# What Does This Toxin Surface Ask of a Binder?

Start with I54 on the target: a greasy isoleucine on a strand, with the acids E53 and E56 close by in the chain. What should a binder place against a spot that is oily in the middle and negatively charged around it?

The target is an archaeal toxin of the PemK/MazF family, whose well-studied members cut RNA. The structures and outcomes here are all computed: they give a model's opinion of the interface, not a laboratory measurement.

Target sequence: MKKGAVWIADLPEGQGHEQKGQRPVIVIGSANGLVVVVPLTSQTNKAIFPYTEIIEPTKENGLSTDSIALIFQIKSIDKKRLQRRIGDLTKEDMKTIDAQVADLLGLSH

The binder is a small protein with three helices. Helix 1 lies near I54 and its acids, helix 2 runs past P50, Y51 and D103 to L104, and helix 3 covers I28, V36 and L107.

Starting binder sequence: MEERIERKIKRLERIFKDARDPKEKKPLIRRFFLIGFNEEGKDAIRKEAQEQLKENPELKRLLKKIFGQ

Computed backbone of the complex, before any changes:
């Protein structure tokens, strides 16, 4: 799976605050049949929280509306749950998200 | 990180720029201040996330490979 790809994924575990059902996600990376993803939401009020980023729609990323990357909800899912690839993030957006994931999880170089 | 926050605020401004309801413009001003305030609380979120990651060694191993650790 290409890092920074935007997919529609089937997220089955919608417990409490988590998104459930088919949602756009950002691929952070993959190995061994698993993919690490960051969910996207159209609920723009989520932008006030730490570890969220506003992702503007572009022709390349396939998003139809302003979306919020919920970096604090990063998770691994089975690759089979990736249903349809809709695009790729810009290099700038992917760089910002990578830095936030690394900061959140203590993954420094 | 101030540059990242400034970008976030500018993008939020664009989202509400087409808002023709004056009430939506007022919440945007409050959102500027809330973004700055909430960033001061990110250490607690980071600590919780890292503790949860310790309880998921498979995910931790994947992320370390992805980030080159």
């Amino acid at each position: 799976m290409k890092k920074g790809a935007v997919w529609i994924a089937d997220l089955p575990e919608g417990q409490g605050h988590e998104q459930k059902g088919q949602r756009p996600v950002i691929v952070i990376g993959s190995a061994n049949g698993l993919v690490v993803v960051v969910p996207l939401t159209s609920q723009t009020n989520k932008a006030i929280f730490p570890y969220t980023e506003i992702i503007e729609p572009t022709k390349e990323n396939g998003l139809s509306t302003d979306s919020i990357a919920l970096i604090f909800q990063i998770k691994s899912i089975d690759k089979k749950r990736l249903q349809r690839r809709i695009g790729d993030l810009t290099k700038e957006d992917m760089k910002t998200i990578d830095a936030q994931v690394a900061d959140l999880l203590g993954l420094s170089h | 990180m101030e540059e990242r926050i400034e970008r976030k605020i500018k993008r939020l401004e664009r989202i509400f720029k087409d808002a023709r309801d004056p009430k939506e413009k007022k919440p945007l001003i409050r959102r500027f201040f809330l973004i700055g305030f909430n960033e001061e609380g990110k250490d607690a979120i980071r600590k919780e996330a890292q503790e949860q990651l310790k309880e998921n060694p498979e995910l931790k191993r994947l992320l370390k490979k992805i980030f080159g650790q």

This is the first baseline. Each step tests one replacement on the current baseline, which changes only when a replacement is predicted to do better.

## Step 1: R to K at position 46

Binder R46, on helix 2, forms a salt bridge with target D103, hydrogen bonds to Y51 and to the backbone of D103, and lies against L104. Does lysine, also positive, serve as well?

Result: predicted affinity is essentially unchanged, so the baseline stays. K46 gives up the hydrogen bonds but keeps the salt bridge with D103 and still touches Y51 and L104. The retained positive charge probably accounts for the tie.

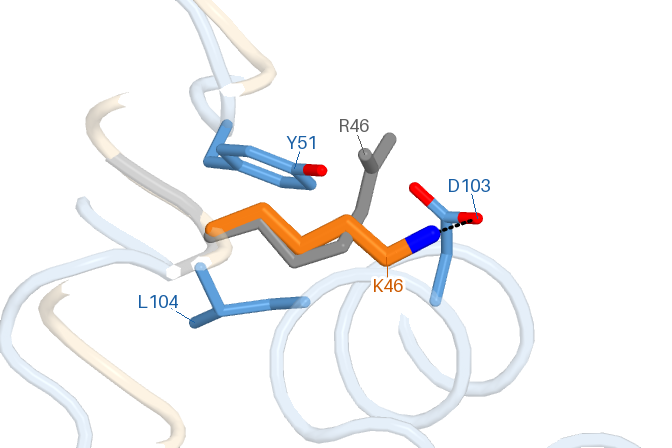
Close-up of R46K with target residues Y51, D103 and L104; the old side chain is gray, the new one orange and the target blue. In every panel, a dashed line is a polar contact in that particular model; some don't hold up in repeat predictions, and the text doesn't count them.

## Step 2: D to R at position 18

Binder D18, late in helix 1, has no steady contact with the target. What does a swap from negative to positive do here?

Result: the replacement is predicted to improve binding, and D18R joins the baseline. R18 forms a salt bridge with target D66. A positive charge near that acid likely suits the site better than a negative one.

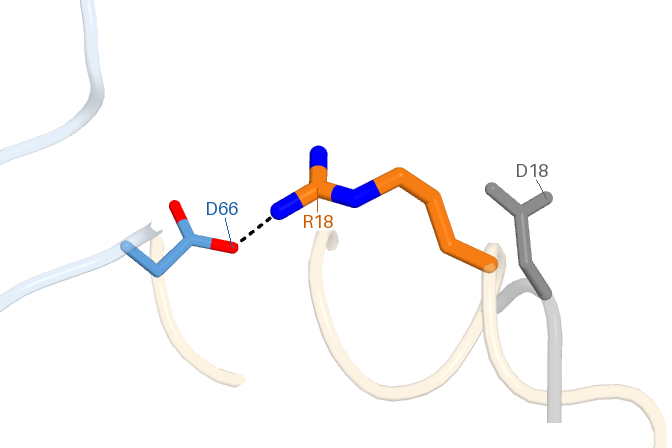
Close-up of D18R with target residue D66.

## Step 3: K to R at position 8

Binder K8, on helix 1, hydrogen-bonds to T52 and to the backbone of A47, F49 and T52, and rests on I54. Can the larger arginine take over?

Result: R8 is expected to be a weaker binder, and the baseline holds. It keeps the bonds to A47 and T52 but loses the one to F49 and the contact with I54. The bulkier side chain may fit this spot less well, though contacts elsewhere shift too.

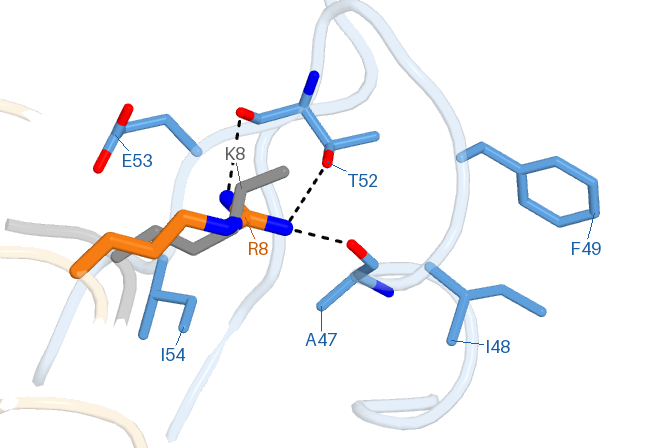
Close-up of K8R with target residues A47, I48, F49, T52, E53 and I54.

## Step 4: Q to R at position 52

Binder Q52, on helix 2, has no steady contact with the target. Does a positive charge help here?

Result: a predicted loss, so Q52 stays. R52 finds no steady partner either, and the only change is a new contact between binder L62 and target L34. The contacts do not explain the loss.

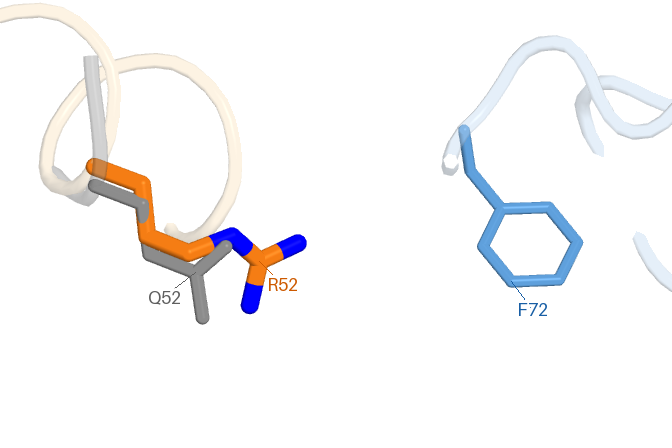
Close-up of Q52R with target residue F72.

## Step 5: L to N at position 12

Binder L12, on helix 1, sits against target I54. What if this greasy side chain becomes a polar one?

Result: the replacement is predicted to impair binding severely, and L12 remains in the baseline. The model no longer settles on a reliable placement for the binder, so N12's contacts cannot be read. A polar amide is probably a poor match for oily I54.

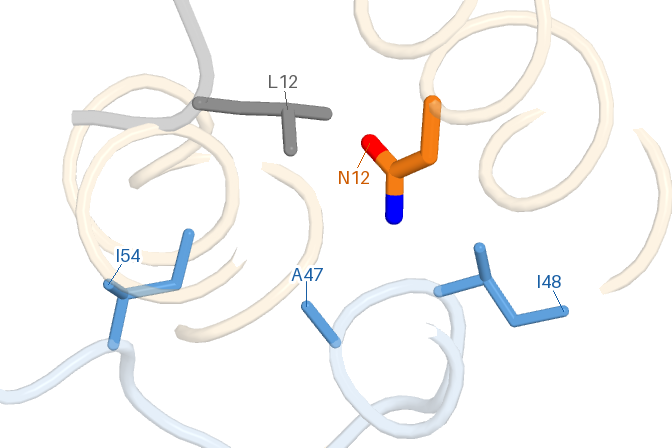
Close-up of L12N, laid onto the earlier design's pose, with target residues A47, I48 and I54.

## Step 6: R to L at position 7

Binder R7, on helix 1, makes salt bridges with target E92 and D93 and also touches T96. Could a greasy leucine hold this place?

Result: L7 is predicted to bind more weakly, and the baseline is kept. It has no steady contact with the target, and binder Q69 also loses its contacts with L107. Losing the positive charge beside two acids is a likely reason.

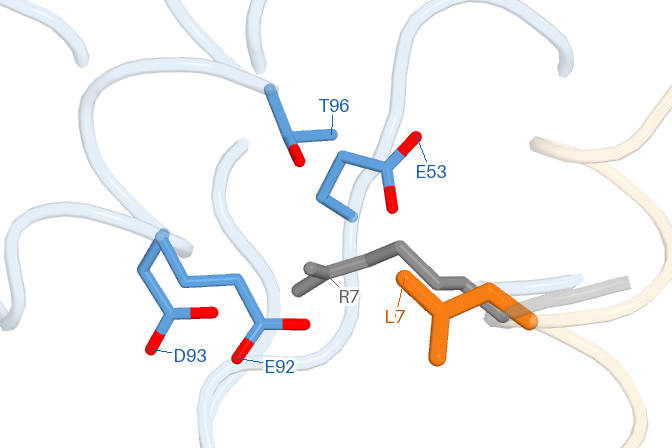
Close-up of R7L with target residues E53, E92, D93 and T96.

## Step 7: L to Q at position 63

Binder L63, on helix 3, meets target V36 and L105. Will a polar side chain of similar length be accepted?

Result: predicted affinity decreases sharply, so L63 stays. Again the model gives no trustworthy placement, and new contacts cannot be described. The likely trouble is a polar group facing two greasy residues.

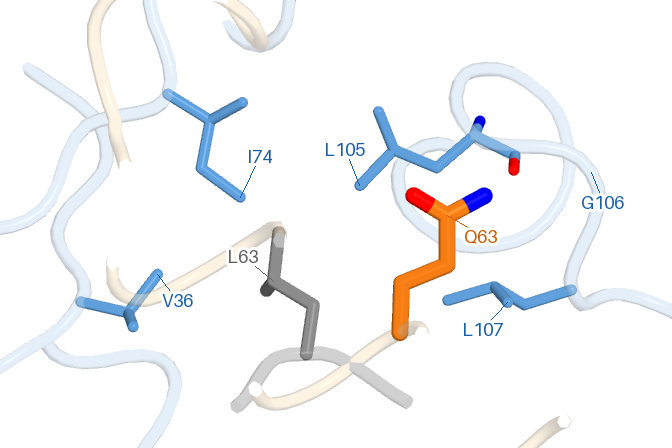
Close-up of L63Q, laid onto the earlier design's pose, with target residues V36, I74, L105, G106 and L107.

## Step 8: M to R at position 1

Binder M1, in the loop before helix 1, has no steady contact with the target. Is this free end a good place for a positive charge?

Result: a predicted loss, and the baseline does not move. R1 makes no steady contact, and no other contact changes. Nothing in the interface accounts for the drop.

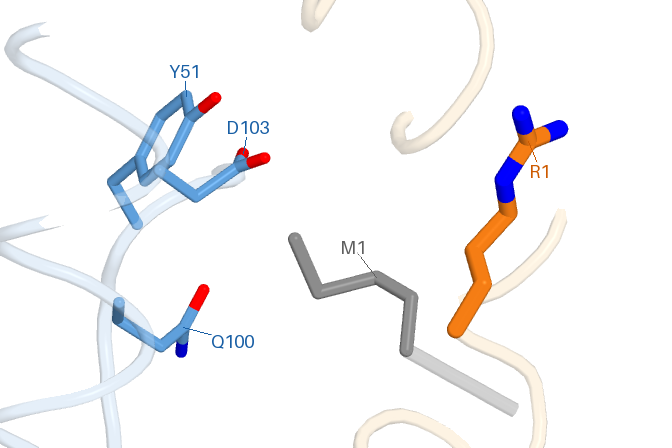
Close-up of M1R with target residues Y51, Q100 and D103.

## Step 9: M to H at position 1

The same position again: does histidine, smaller than arginine and aromatic, fare differently?

Result: H1 is also expected to be a weaker binder, and M1 remains. H1 touches nothing steadily, while binder I15 gains a contact with target T44. As with arginine, the contacts leave the loss unexplained.

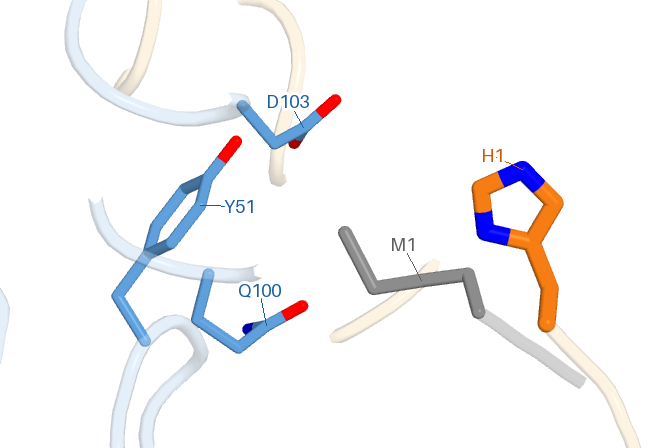
Close-up of M1H with target residues Y51, Q100 and D103.

## Step 10: G to K at position 36

Binder G36, on helix 2, has no steady contact with the target. What can a long, charged side chain do at such a place?

Result: a large predicted gain, and G36K joins D18R in the baseline. Yet K36 itself meets no target residue. Elsewhere, R18 adds a salt bridge with E56 and R4 touches T96, while R7 loses its salt bridge with D93 and E39 its contact with P50. These mixed shifts do not clearly explain so large a gain.

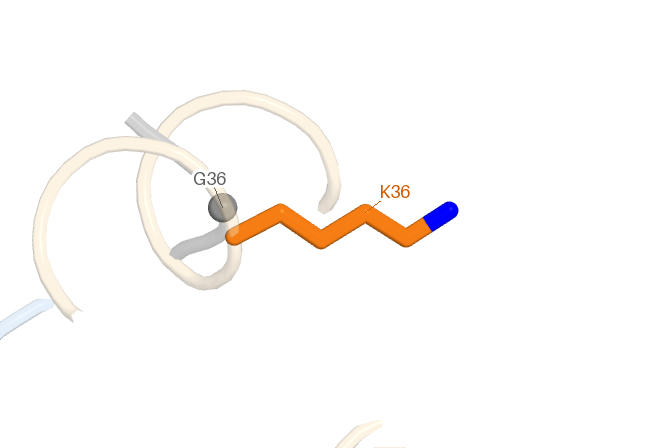
Close-up of G36K, with no target residue near enough to be drawn.

## Step 11: A to M at position 49

Binder A49, on helix 2, is a small residue against target L104. Does a longer greasy side chain do more?

Result: M49 is predicted to bind more weakly, so alanine stays. It does reach more of the target, touching I74 and L105 as well as L104, but I66 loses its contact with I28 and Q69 its contacts with S108. The extra bulk may cost more than it brings.

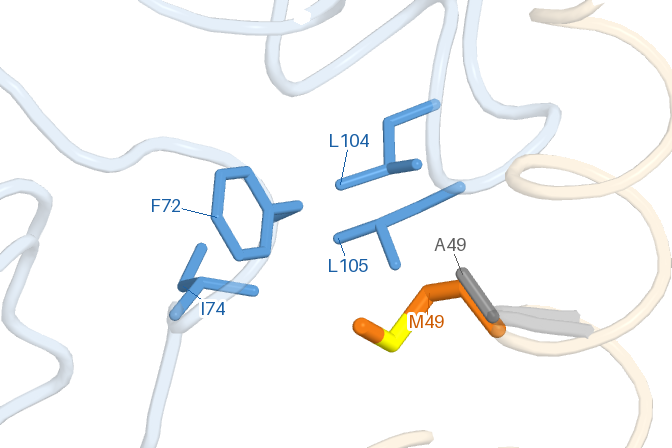
Close-up of A49M with target residues F72, I74, L104 and L105.

## Step 12: I to L at position 15

Binder I15, on helix 1, touches target I54 and D66. Leucine is just as greasy and the same size, so does its different shape matter?

Result: the replacement is predicted to impair binding greatly, and I15 is retained. L15 keeps D66 but exchanges I54 for T44, while K8 also loses I54 and R11 its salt bridge with E56. Losing a greasy partner for a more polar one may be part of the cause.

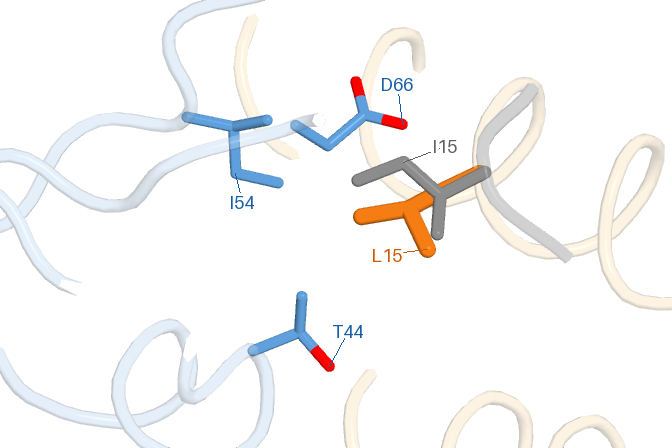
Close-up of I15L with target residues T44, I54 and D66.

## Step 13: F to Y at position 67

Binder F67, on helix 3, lies among target I28, D98, V101, A102 and L107. What does an added hydroxyl change?

Result: no real difference in predicted affinity, and the baseline keeps phenylalanine. Y67 gains a hydrogen bond to D98 and a contact with H109 but loses A102. The aromatic ring is still there, which probably preserves most of the fit.

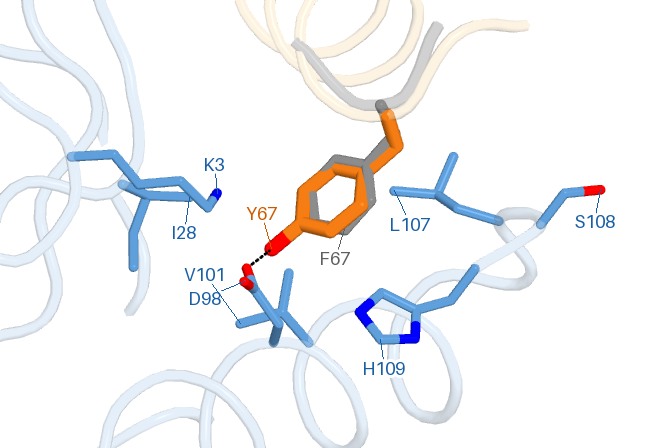
Close-up of F67Y with target residues K3, I28, D98, V101, L107, S108 and H109.

## Step 14: Q to E at position 69

Binder Q69, the last residue, touches target L107 and S108 and hydrogen-bonds to the backbone of S108. Does a negative charge alter that?

Result: predicted affinity stays level, so Q69 stays. E69 keeps every one of these contacts and adds a hydrogen bond to S108 itself. The similar size of the two side chains likely lets them share the spot.

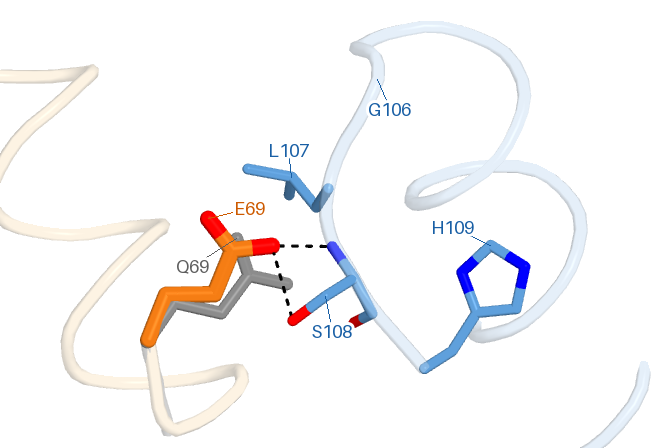
Close-up of Q69E with target residues G106, L107, S108 and H109.

## Step 15: L to M at position 62

Binder L62, on helix 3, rests on target A31, L34 and V36. Is methionine, also greasy, an even exchange?

Result: the two are predicted to bind about equally, and leucine remains. M62 keeps all three partners and adds S30, while R7 loses its salt bridge with E92. One greasy side chain seems able to stand in for the other.

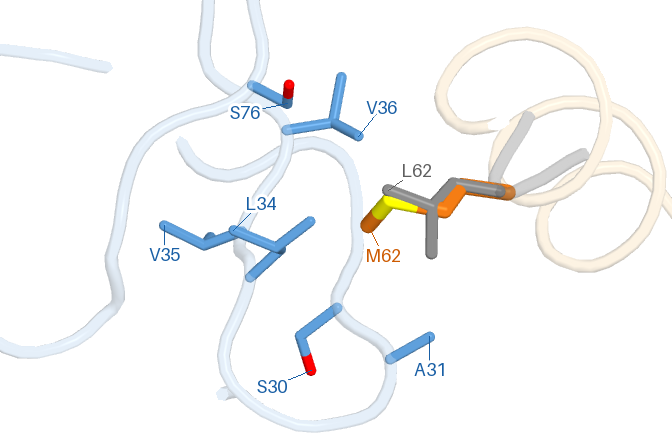
Close-up of L62M with target residues S30, A31, L34, V35, V36 and S76.

## Step 16: R to E at position 4

Binder R4, on helix 1, forms a salt bridge with target E53, a hydrogen bond to Q100 and a contact with T96. What follows if its charge is reversed?

Result: E4 is expected to be a far weaker binder, and the baseline stands. Only the contact with Q100 survives. Two negative charges, E4 and E53, would tend to repel each other.

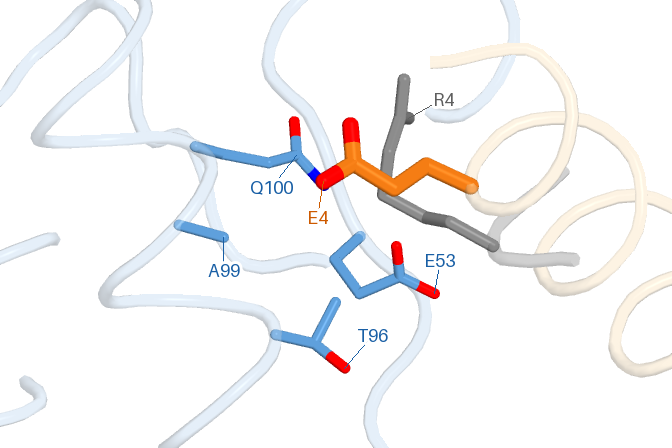
Close-up of R4E with target residues E53, T96, A99 and Q100.

## Step 17: E to Y at position 58

Binder E58, on helix 3, touches target L34. Does a large aromatic ring make better use of that leucine?

Result: predicted affinity decreases, so E58 is kept. Y58 still meets L34 and gains no other partner, while Q69 loses its contact with S108. These small changes do not settle why it does worse.

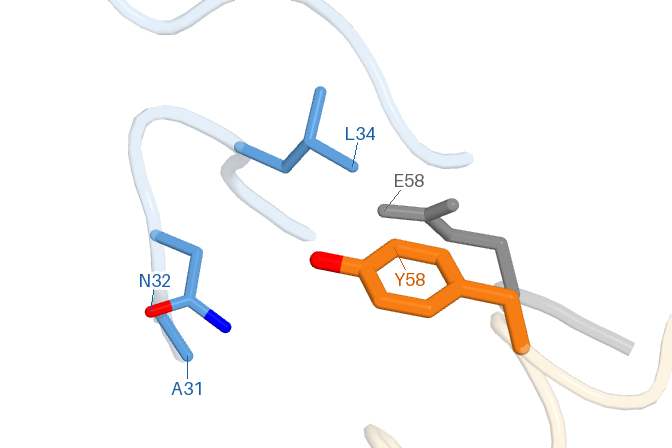
Close-up of E58Y with target residues A31, N32 and L34.

## Step 18: R to I at position 46

Lysine has been tried at this position; what about isoleucine, which carries no charge?

Result: a large predicted loss, and R46 stays. I46 touches only Y51: the salt bridge with D103, the hydrogen bonds and the contact with L104 are gone, and Q50 loses its hold on L104 and L105. Since lysine keeps the charge and holds level, the missing charge is a plausible cause.

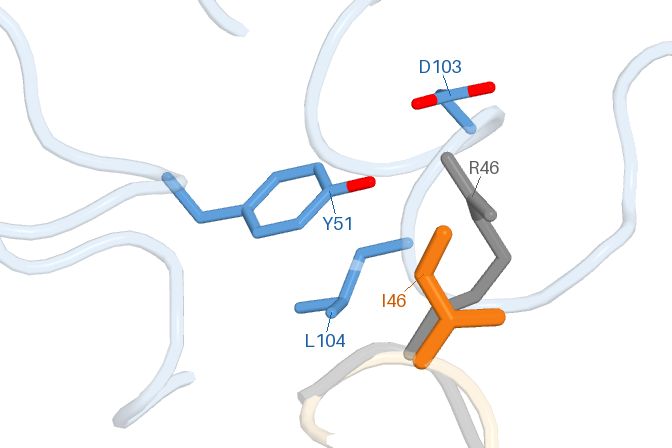
Close-up of R46I with target residues Y51, D103 and L104.

## The best design

The overall best is the starting binder with two replacements, D18R and G36K. It is predicted to bind far more tightly than the start.

Final binder sequence: MEERIERKIKRLERIFKRARDPKEKKPLIRRFFLIKFNEEGKDAIRKEAQEQLKENPELKRLLKKIFGQ

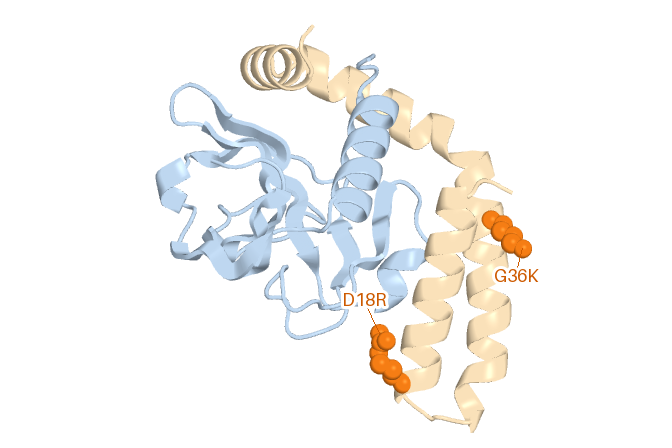
The whole final complex, with the target pale blue, the binder pale orange and the side chains that differ from the start shown as orange spheres.

## What this target wants from a binder

The predictions favor positive charge where the target is acidic. On helix 1, that means arginine at positions 4, 7 and 18, facing E53, E92 and D66. On helix 2, position 46 wants a positive side chain for D103, and arginine and lysine appear interchangeable. Position 8 is more particular: lysine is favored over arginine.

They also favor greasy side chains between these charges. L12 and I15 serve I54, and even leucine is a poor substitute for I15. L63 should not become polar. L62 tolerates methionine, F67 tolerates tyrosine, and A49 is best left small.

What should be avoided? Above all, a negative charge at position 4, an uncharged side chain at position 46 and polar residues at positions 12 and 63. More charge is not always better, since arginine is predicted to hurt at positions 1 and 52, where it meets nothing. The end of the chain is more forgiving, as Q69 and E69 come out level.

Keep one puzzle in mind: K36 brings the largest predicted gain without touching the target. Contacts guide the choice of replacements, but they do not explain every outcome.